# Side-Chain Substitutions in a Nanobody Directed at HipB

The target was the HTH-type transcriptional regulator/antitoxin HipB from Actinomycetes.

Target sequence: MMHTARLRSPADIGTVLYEARVARGMSQVELAAQTDLPQSTISAVENGMSTIHLRRLLELARATGLTITASWEDDESADGEESADNAESAGATNQRGGDDATRG

Starting nanobody, numbered sequentially rather than by an antibody scheme: DVQLVESGGGLVQPGGSLRLSCAASGDTSNIYSMGWYRQAPGKQRELVATIYDRGLEIYADSVKGRFTISRDNAKNTVYLQMNSLRPEDTAVYYCNARVAVRRRNFRKYWGQGTLVTVSS

Co-folded model of the target and the binder:
């Protein structure tokens, strides 16, 4: 299942990266190992940390009407099968404690 | 806790439009995102669209350009405008909210669903 979003800010990019990582069932540690980046770097990017080059790109895009779009594949499933709440929950979710284990 | 109430489902002809609404109530101060999922008979529940408190919108590629998610923050209500409906859009549509509990942990809340049928 393909998902899409328009990216307007470093916060947008961070959020989409988070969703894409979770869609693949990856932890930040696993992504760090795969990319040879520190986990702290991945966390900062997901929280919207930016660089001067990225900010300038986004400013130029806004000024010129250039749109930047992300697209990613999500192997998502119904919440009753394997999407058991990946986040810690108090059981108020749609999950009753099934082994929701993220693949990661 | 957060309660979600959907409305706006129904029967519509192919090519038609519907607008779904989802009103959130209860402890809504930490809502991170609200959105719509759908489940057709025999299929897994799938994302349709999500909107975040900062305005980011995510769509399934299959509905991009036909569906628009929007939010009225004053009413804690999200809307899904569905245009150019097709028979394959037939499903029960569920409102979803993710509420931040701490750090990167979210609690998910679901509505009861509203049926959308696209049939000639």

However plausible they seem, all structures and binding effects described here were computed, not measured.

## 1. Mutant R104H

Taken on its own, R104H appeared neutral for predicted binding. In the binder's CDR3, Arg104 had brushed the target's Tyr18, Gln28, Ser43 and Asn47, whereas the shorter histidine, in a shifted pose, grazed only Asn47. Such marginal contacts probably contributed little. The starting design remained the template, the best design so far and the basis of the next mutant.

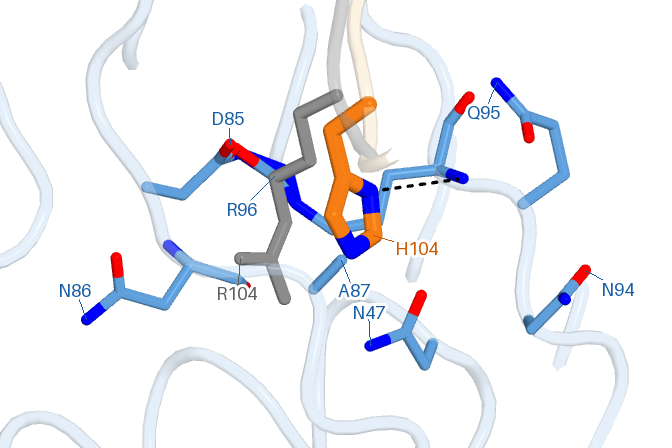
R104H near target Asn47, with the old binder laid onto the new pose; close-ups show the old side chain in gray, the new in orange and target residues in blue. Only one of the repeated predictions is pictured each time, with dashes for its possible hydrogen bonds; the text counts only contacts that most of the models share.

## 2. Mutant R54H

With R54H, predicted affinity rose. Arg54 in CDR2 had rested against Ala11 of a target helix. As the pose adjusted, His54 kept that contact and also packed against Thr15, one turn along, forming a hydrogen bond with it. The compact imidazole can donate or accept such bonds and probably suited this surface better than a long, flexible arginine. This mutant became the template.

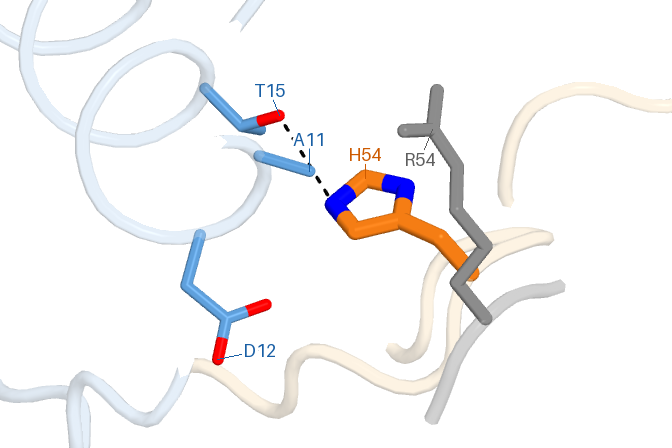
R54H with target Ala11, Asp12 and Thr15.

## 3. Mutant I58V, Y59F, R104H

Against the target, the I58V, Y59F, R104H mutant was predicted to outperform the template. In CDR2, Val58 lay against the target's Trp72 as isoleucine had, and Phe59 preserved the main-chain hydrogen bond to target Thr4, which needs no tyrosine hydroxyl. Binder residue 104, which had settled against target Tyr18 in the template, stayed there as histidine.

The pose shifted, but these unchanged partners did not explain the gain, and no single substitution could be credited. All three were carried forward with His54 as the new template.

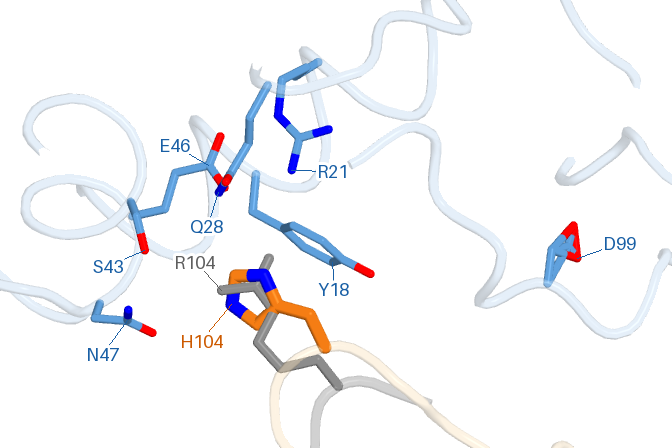
R104H with target Tyr18, Gln28, Ser43 and Asn47.

## 4. Mutant L56K

By itself, L56K appeared to disfavor binding strongly in the prediction. Leu56 in CDR2 had nestled against Asp12, Thr15 and Val16 on the target helix, and the lysine mutant could not be placed reliably. Although Asp12 offered an opposite charge, the site seemed to value close nonpolar packing more. Leucine was retained.

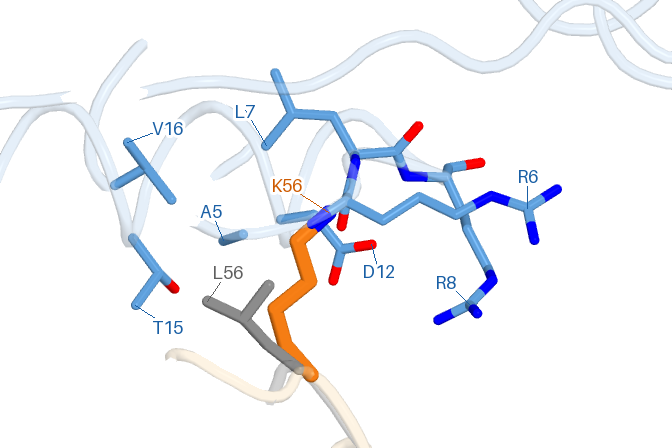
L56K laid onto the earlier design's pose, with target Asp12, Thr15 and Val16.

## 5. Mutant V58I, H104G, K108N

For V58I, H104G and K108N together, predicted affinity fell. Ile58 still met the target's Trp72, but Gly104, having no side chain, gave up target Tyr18, and Asn108 lost the lysine's slight contact with target Asp79. In the altered pose, the binder's Phe106 also left Tyr18, while its Gly55 gained a backbone hydrogen bond to target Arg8. Uncovering Tyr18 was a plausible cost, though the substitutions were not separated. None was kept.

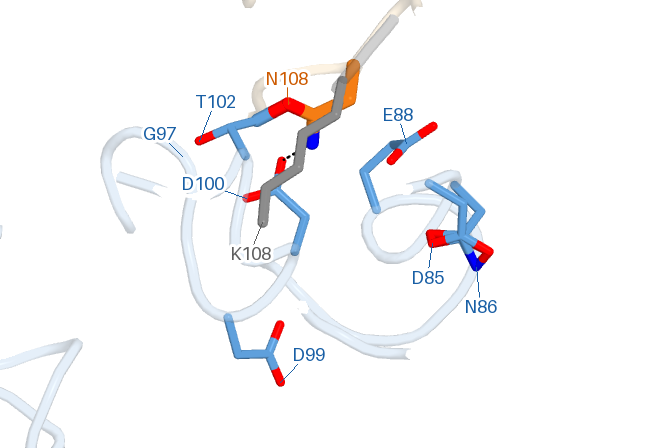
K108N with target Asp85, Asn86 and Glu88.

## 6. Mutant N105W

The N105W mutant was predicted to perform on par with the template. Asn105 in CDR3 had no stable partner, whereas tryptophan, with a change of pose, lay against the target's Asp100 and Arg103. These belong to a polar C-terminal stretch whose sequence suggests flexibility, which may be why the added contact brought no clear benefit. The template was unchanged.

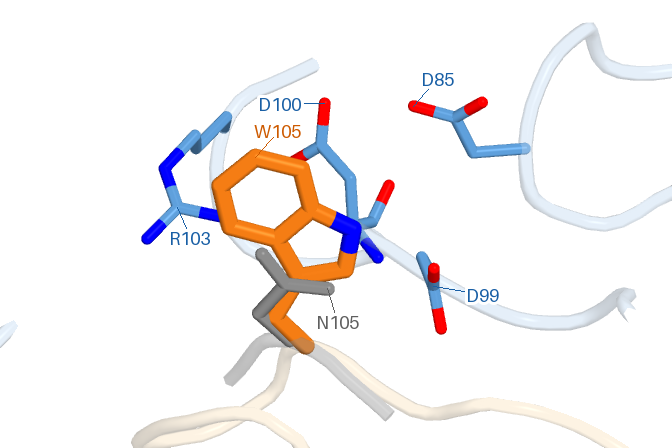
N105W with target Asp100 and Arg103.

## 7. Mutant Y32L, K108V, Y109W

Taken together, Y32L, K108V and Y109W appeared to weaken predicted binding. In CDR1, leucine lost the light contacts of Tyr32 with target Thr15 and Tyr18. In CDR3, Val108 traded target Asp79 for glancing contacts with target Ala87 and Arg103, and Trp109 skimmed target Glu88, where tyrosine had held no partner.

The binder also moved. Its His54 gained target Asp12, but its Tyr52 stopped packing on Glu19, and both His104 and Phe106 left Tyr18. These losses on the helix probably outweighed the gains, and the mutant was set aside.

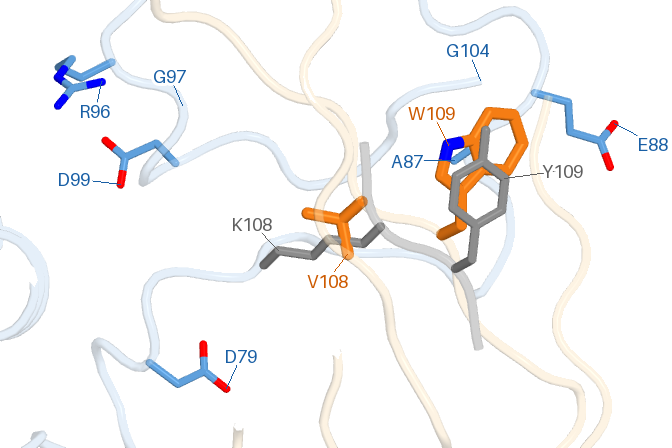
K108V and Y109W with target Asp79, Ala87 and Glu88.

## 8. Mutant H54R, R103I, N105V

The combination of H54R, R103I and N105V lowered predicted affinity. Restoring Arg54 left only the contact with target Ala11, forfeiting the packing and hydrogen bond at Thr15. In CDR3, Ile103 lost the arginine's contact with target Asn47, while Val105, like asparagine, found no lasting partner. The pose shifted too. The decline agreed with mutant 2, although the change at binder position 103 may have contributed. The template stood.

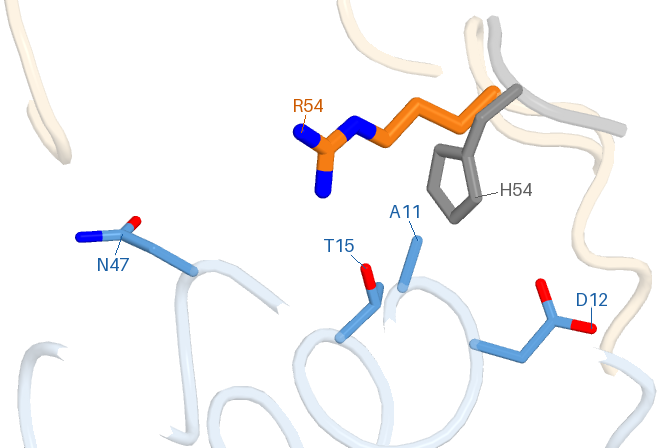
H54R with target Ala11, Asp12 and Thr15.

## 9. Mutant L56Y

The L56Y mutant was predicted to perform far worse than the template. No dependable binding arrangement emerged to replace the packing of leucine against target Asp12, Thr15 and Val16. A rigid phenol ring was presumably too large or too flat for that space, and the substitution was dropped.

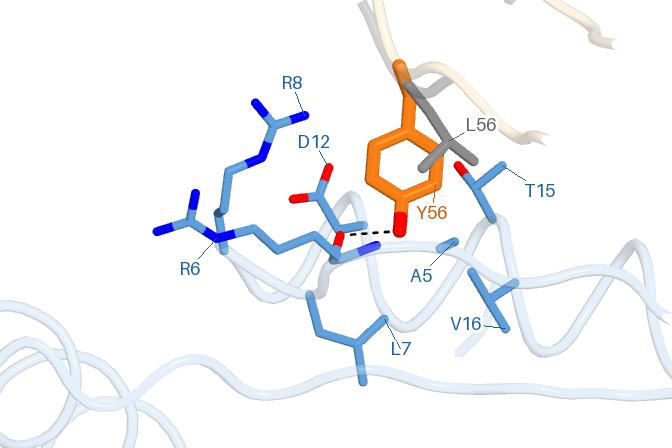
L56Y with target Asp12, Thr15 and Val16.

## 10. Mutant Y32L

Taken alone, Y32L appeared to disfavor predicted binding. The binder's Tyr32 had only skimmed target Thr15 and Tyr18, yet with leucine those contacts vanished, the pose moved, and binder His104 and Phe106 again came away from Tyr18. This substitution thus reproduced part of the disruption in mutant 7. The tyrosine, which was retained, may have helped hold CDR3 against the helix.

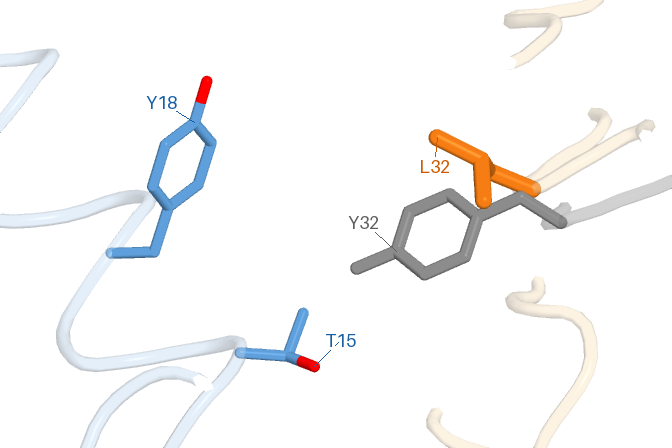
Y32L with target Thr15 and Tyr18.

## 11. Mutant L56R

With L56R, predicted affinity dropped sharply. The model found no convincing placement for the binder once arginine replaced the leucine lying on target Asp12, Thr15 and Val16. As with lysine, any attraction to Asp12 apparently could not pay for putting a long, charged group in a snug site. Leu56 stayed.

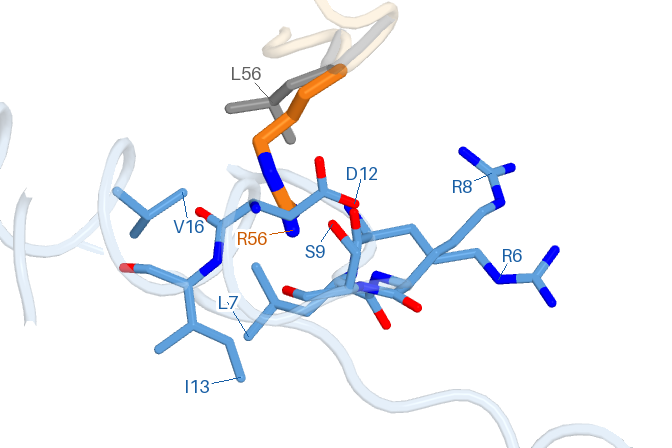
L56R laid onto the earlier design's pose, with target Arg8, Asp12 and Val16.

## 12. Mutant L56W

Against the target, the L56W mutant was predicted to fall far below the template. It too lacked a trustworthy pose. Tryptophan is largely nonpolar, so hydrophobicity alone seemed insufficient, and its indole probably exceeded the room beside target Asp12, Thr15 and Val16. It was not adopted.

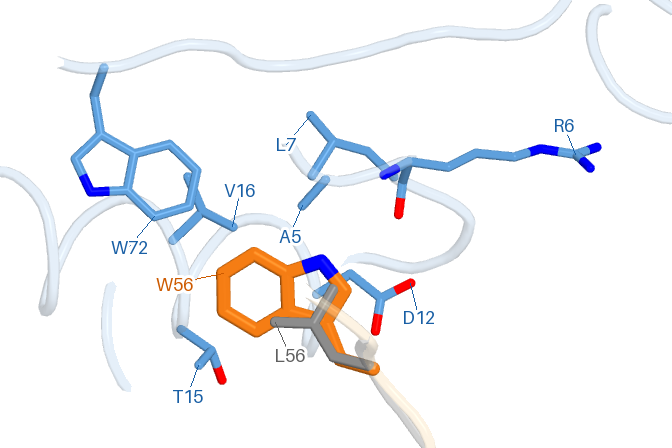
L56W laid onto the earlier design's pose, with target Asp12, Thr15, Val16 and Trp72.

## 13. Mutant L56I

On its own, L56I appeared to weaken predicted binding greatly. In a shifted pose, isoleucine kept target Asp12 and Thr15 but exchanged Val16 for Ala5 on the target's N-terminal strand. Isoleucine matches leucine in size and differs in branching closer to the backbone, so so large a penalty suggested that the site read shape closely. The template kept leucine.

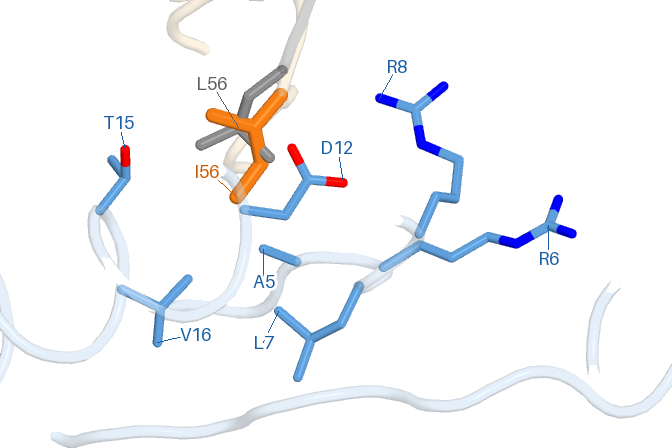
L56I with target Ala5, Asp12, Thr15 and Val16.

## 14. Mutant N105V

Predicted affinity was essentially flat for N105V. Neither asparagine nor valine engaged the target steadily from this CDR3 position. A change of pose let the binder's Lys108 pack and form a salt bridge with target Glu82, but this pairing with the C-terminal stretch brought no evident advantage. The result also made N105V an unlikely cause of the decline in mutant 8. The template was unchanged.

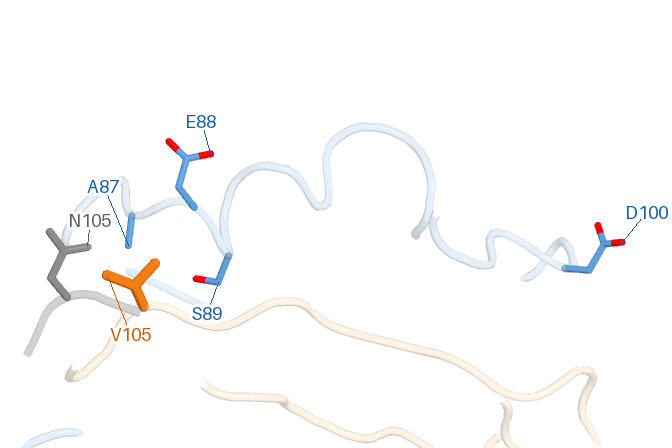
N105V with target Ala87, Glu88, Ser89 and Asp100.

## 15. Mutant F59M, R98A, N105D

The F59M, R98A, N105D mutant was predicted to perform much worse than the template. Met59 preserved the main-chain bond to target Thr4, and Asp105 remained as unengaged as asparagine. Ala98, however, abolished the salt bridge from CDR3 to target Glu19, and in the new pose binder His104 and Phe106 both lost Tyr18. Removing a charge pair that may have anchored the loop was the likeliest cause, but it was never tested alone. All three substitutions were discarded.

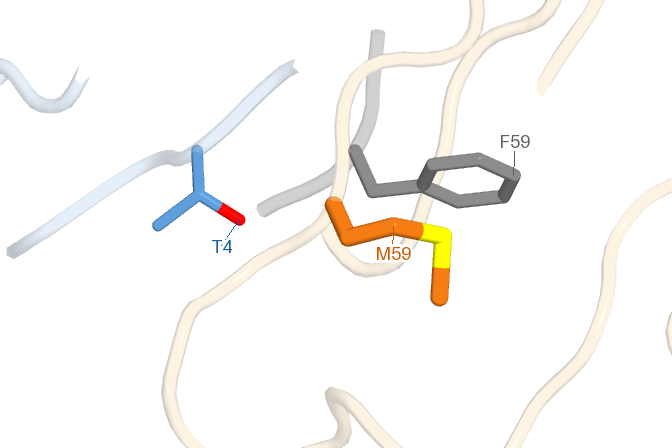
F59M with target Thr4.

## 16. Mutant L56A, F59M, N105S

In combination, L56A, F59M and N105S appeared highly unfavorable to predicted binding. No reliable pose was obtained, so the new contacts could not be assessed. Alanine was probably too short to fill leucine's place against target Asp12, Thr15 and Val16, although Met59, also present in the previous mutant, and Ser105 could not be excluded as contributors. The template was kept.

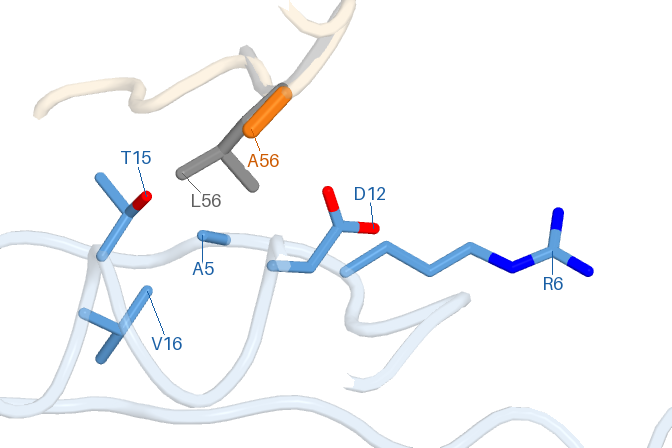
L56A laid onto the earlier design's pose, with target Asp12, Thr15 and Val16.

## 17. Mutant L56M, V58I, H104F

For L56M, V58I and H104F, predicted affinity went down steeply. Met56 reached the same target residues as leucine, Ile58 added target His3 to Trp72, and Phe104 added target Glu46 to Tyr18, all in a shifted pose. These contacts did not account for the loss. The earlier sensitivity of position 56 cast suspicion on methionine, without isolating its effect. The mutant was not carried forward.

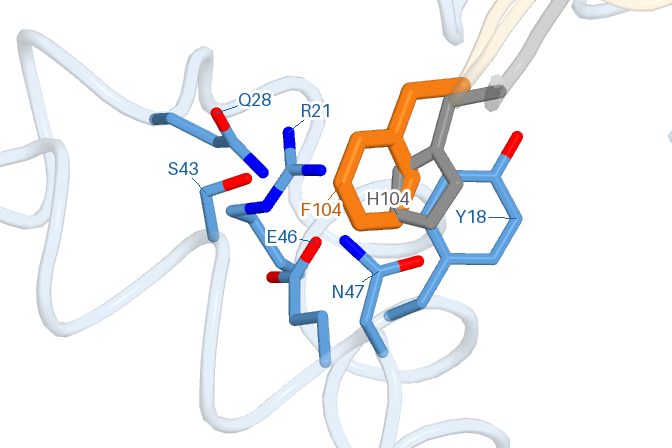
H104F with target Tyr18 and Glu46.

## The final design

The best design overall was mutant 3, carrying R54H, I58V, Y59F and R104H. It was predicted to bind far better than the starting nanobody, with moderate confidence in the modelled interface.

Final sequence: DVQLVESGGGLVQPGGSLRLSCAASGDTSNIYSMGWYRQAPGKQRELVATIYDHGLEVFADSVKGRFTISRDNAKNTVYLQMNSLRPEDTAVYYCNARVAVRRHNFRKYWGQGTLVTVSS

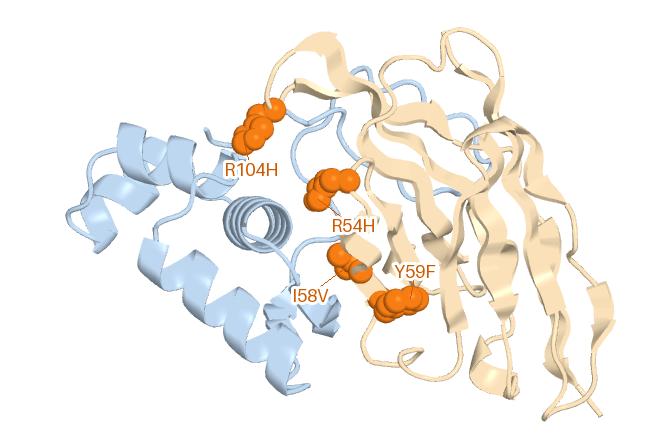
The whole final complex, with the target in pale blue, the binder in pale orange and side chains that differ from the start as orange spheres.

## What the predictions favored against HipB

The predictions favored a close fit to the target helix running through Ala11 to Glu19. Binder position 56 called for leucine against Asp12, Thr15 and Val16, as every mutant that replaced it fared far worse, whether with a charged, aromatic, smaller or similarly sized residue. Position 54 favored histidine, hydrogen-bonded to Thr15, over arginine. The target's Glu19 was met by a hydrogen bond from Tyr52 and a salt bridge from Arg98. The rings of His104 and Phe106 covered target Tyr18, apparently supported by Tyr32, while the binder's Arg103 rested on target Asn47.

Along the target's N-terminal strand, binder Phe59 and Asp61 made main-chain hydrogen bonds to Thr4 and Met2. The framework's Glu46, Leu47 and Lys64 packed on target Met1, His3 and Thr4, respectively, and the small aliphatic Val58 met target Trp72. Valine 58, Phe59 and His104 were favored as a set, with their separate contributions unresolved.

The predictions argued against replacing Leu56 or Tyr32, and against combinations that removed the Glu19 salt bridge or drew CDR3 away from Tyr18. Binder position 105 tolerated tryptophan or valine, but new contacts with the target's C-terminal stretch offered no clear predicted gain.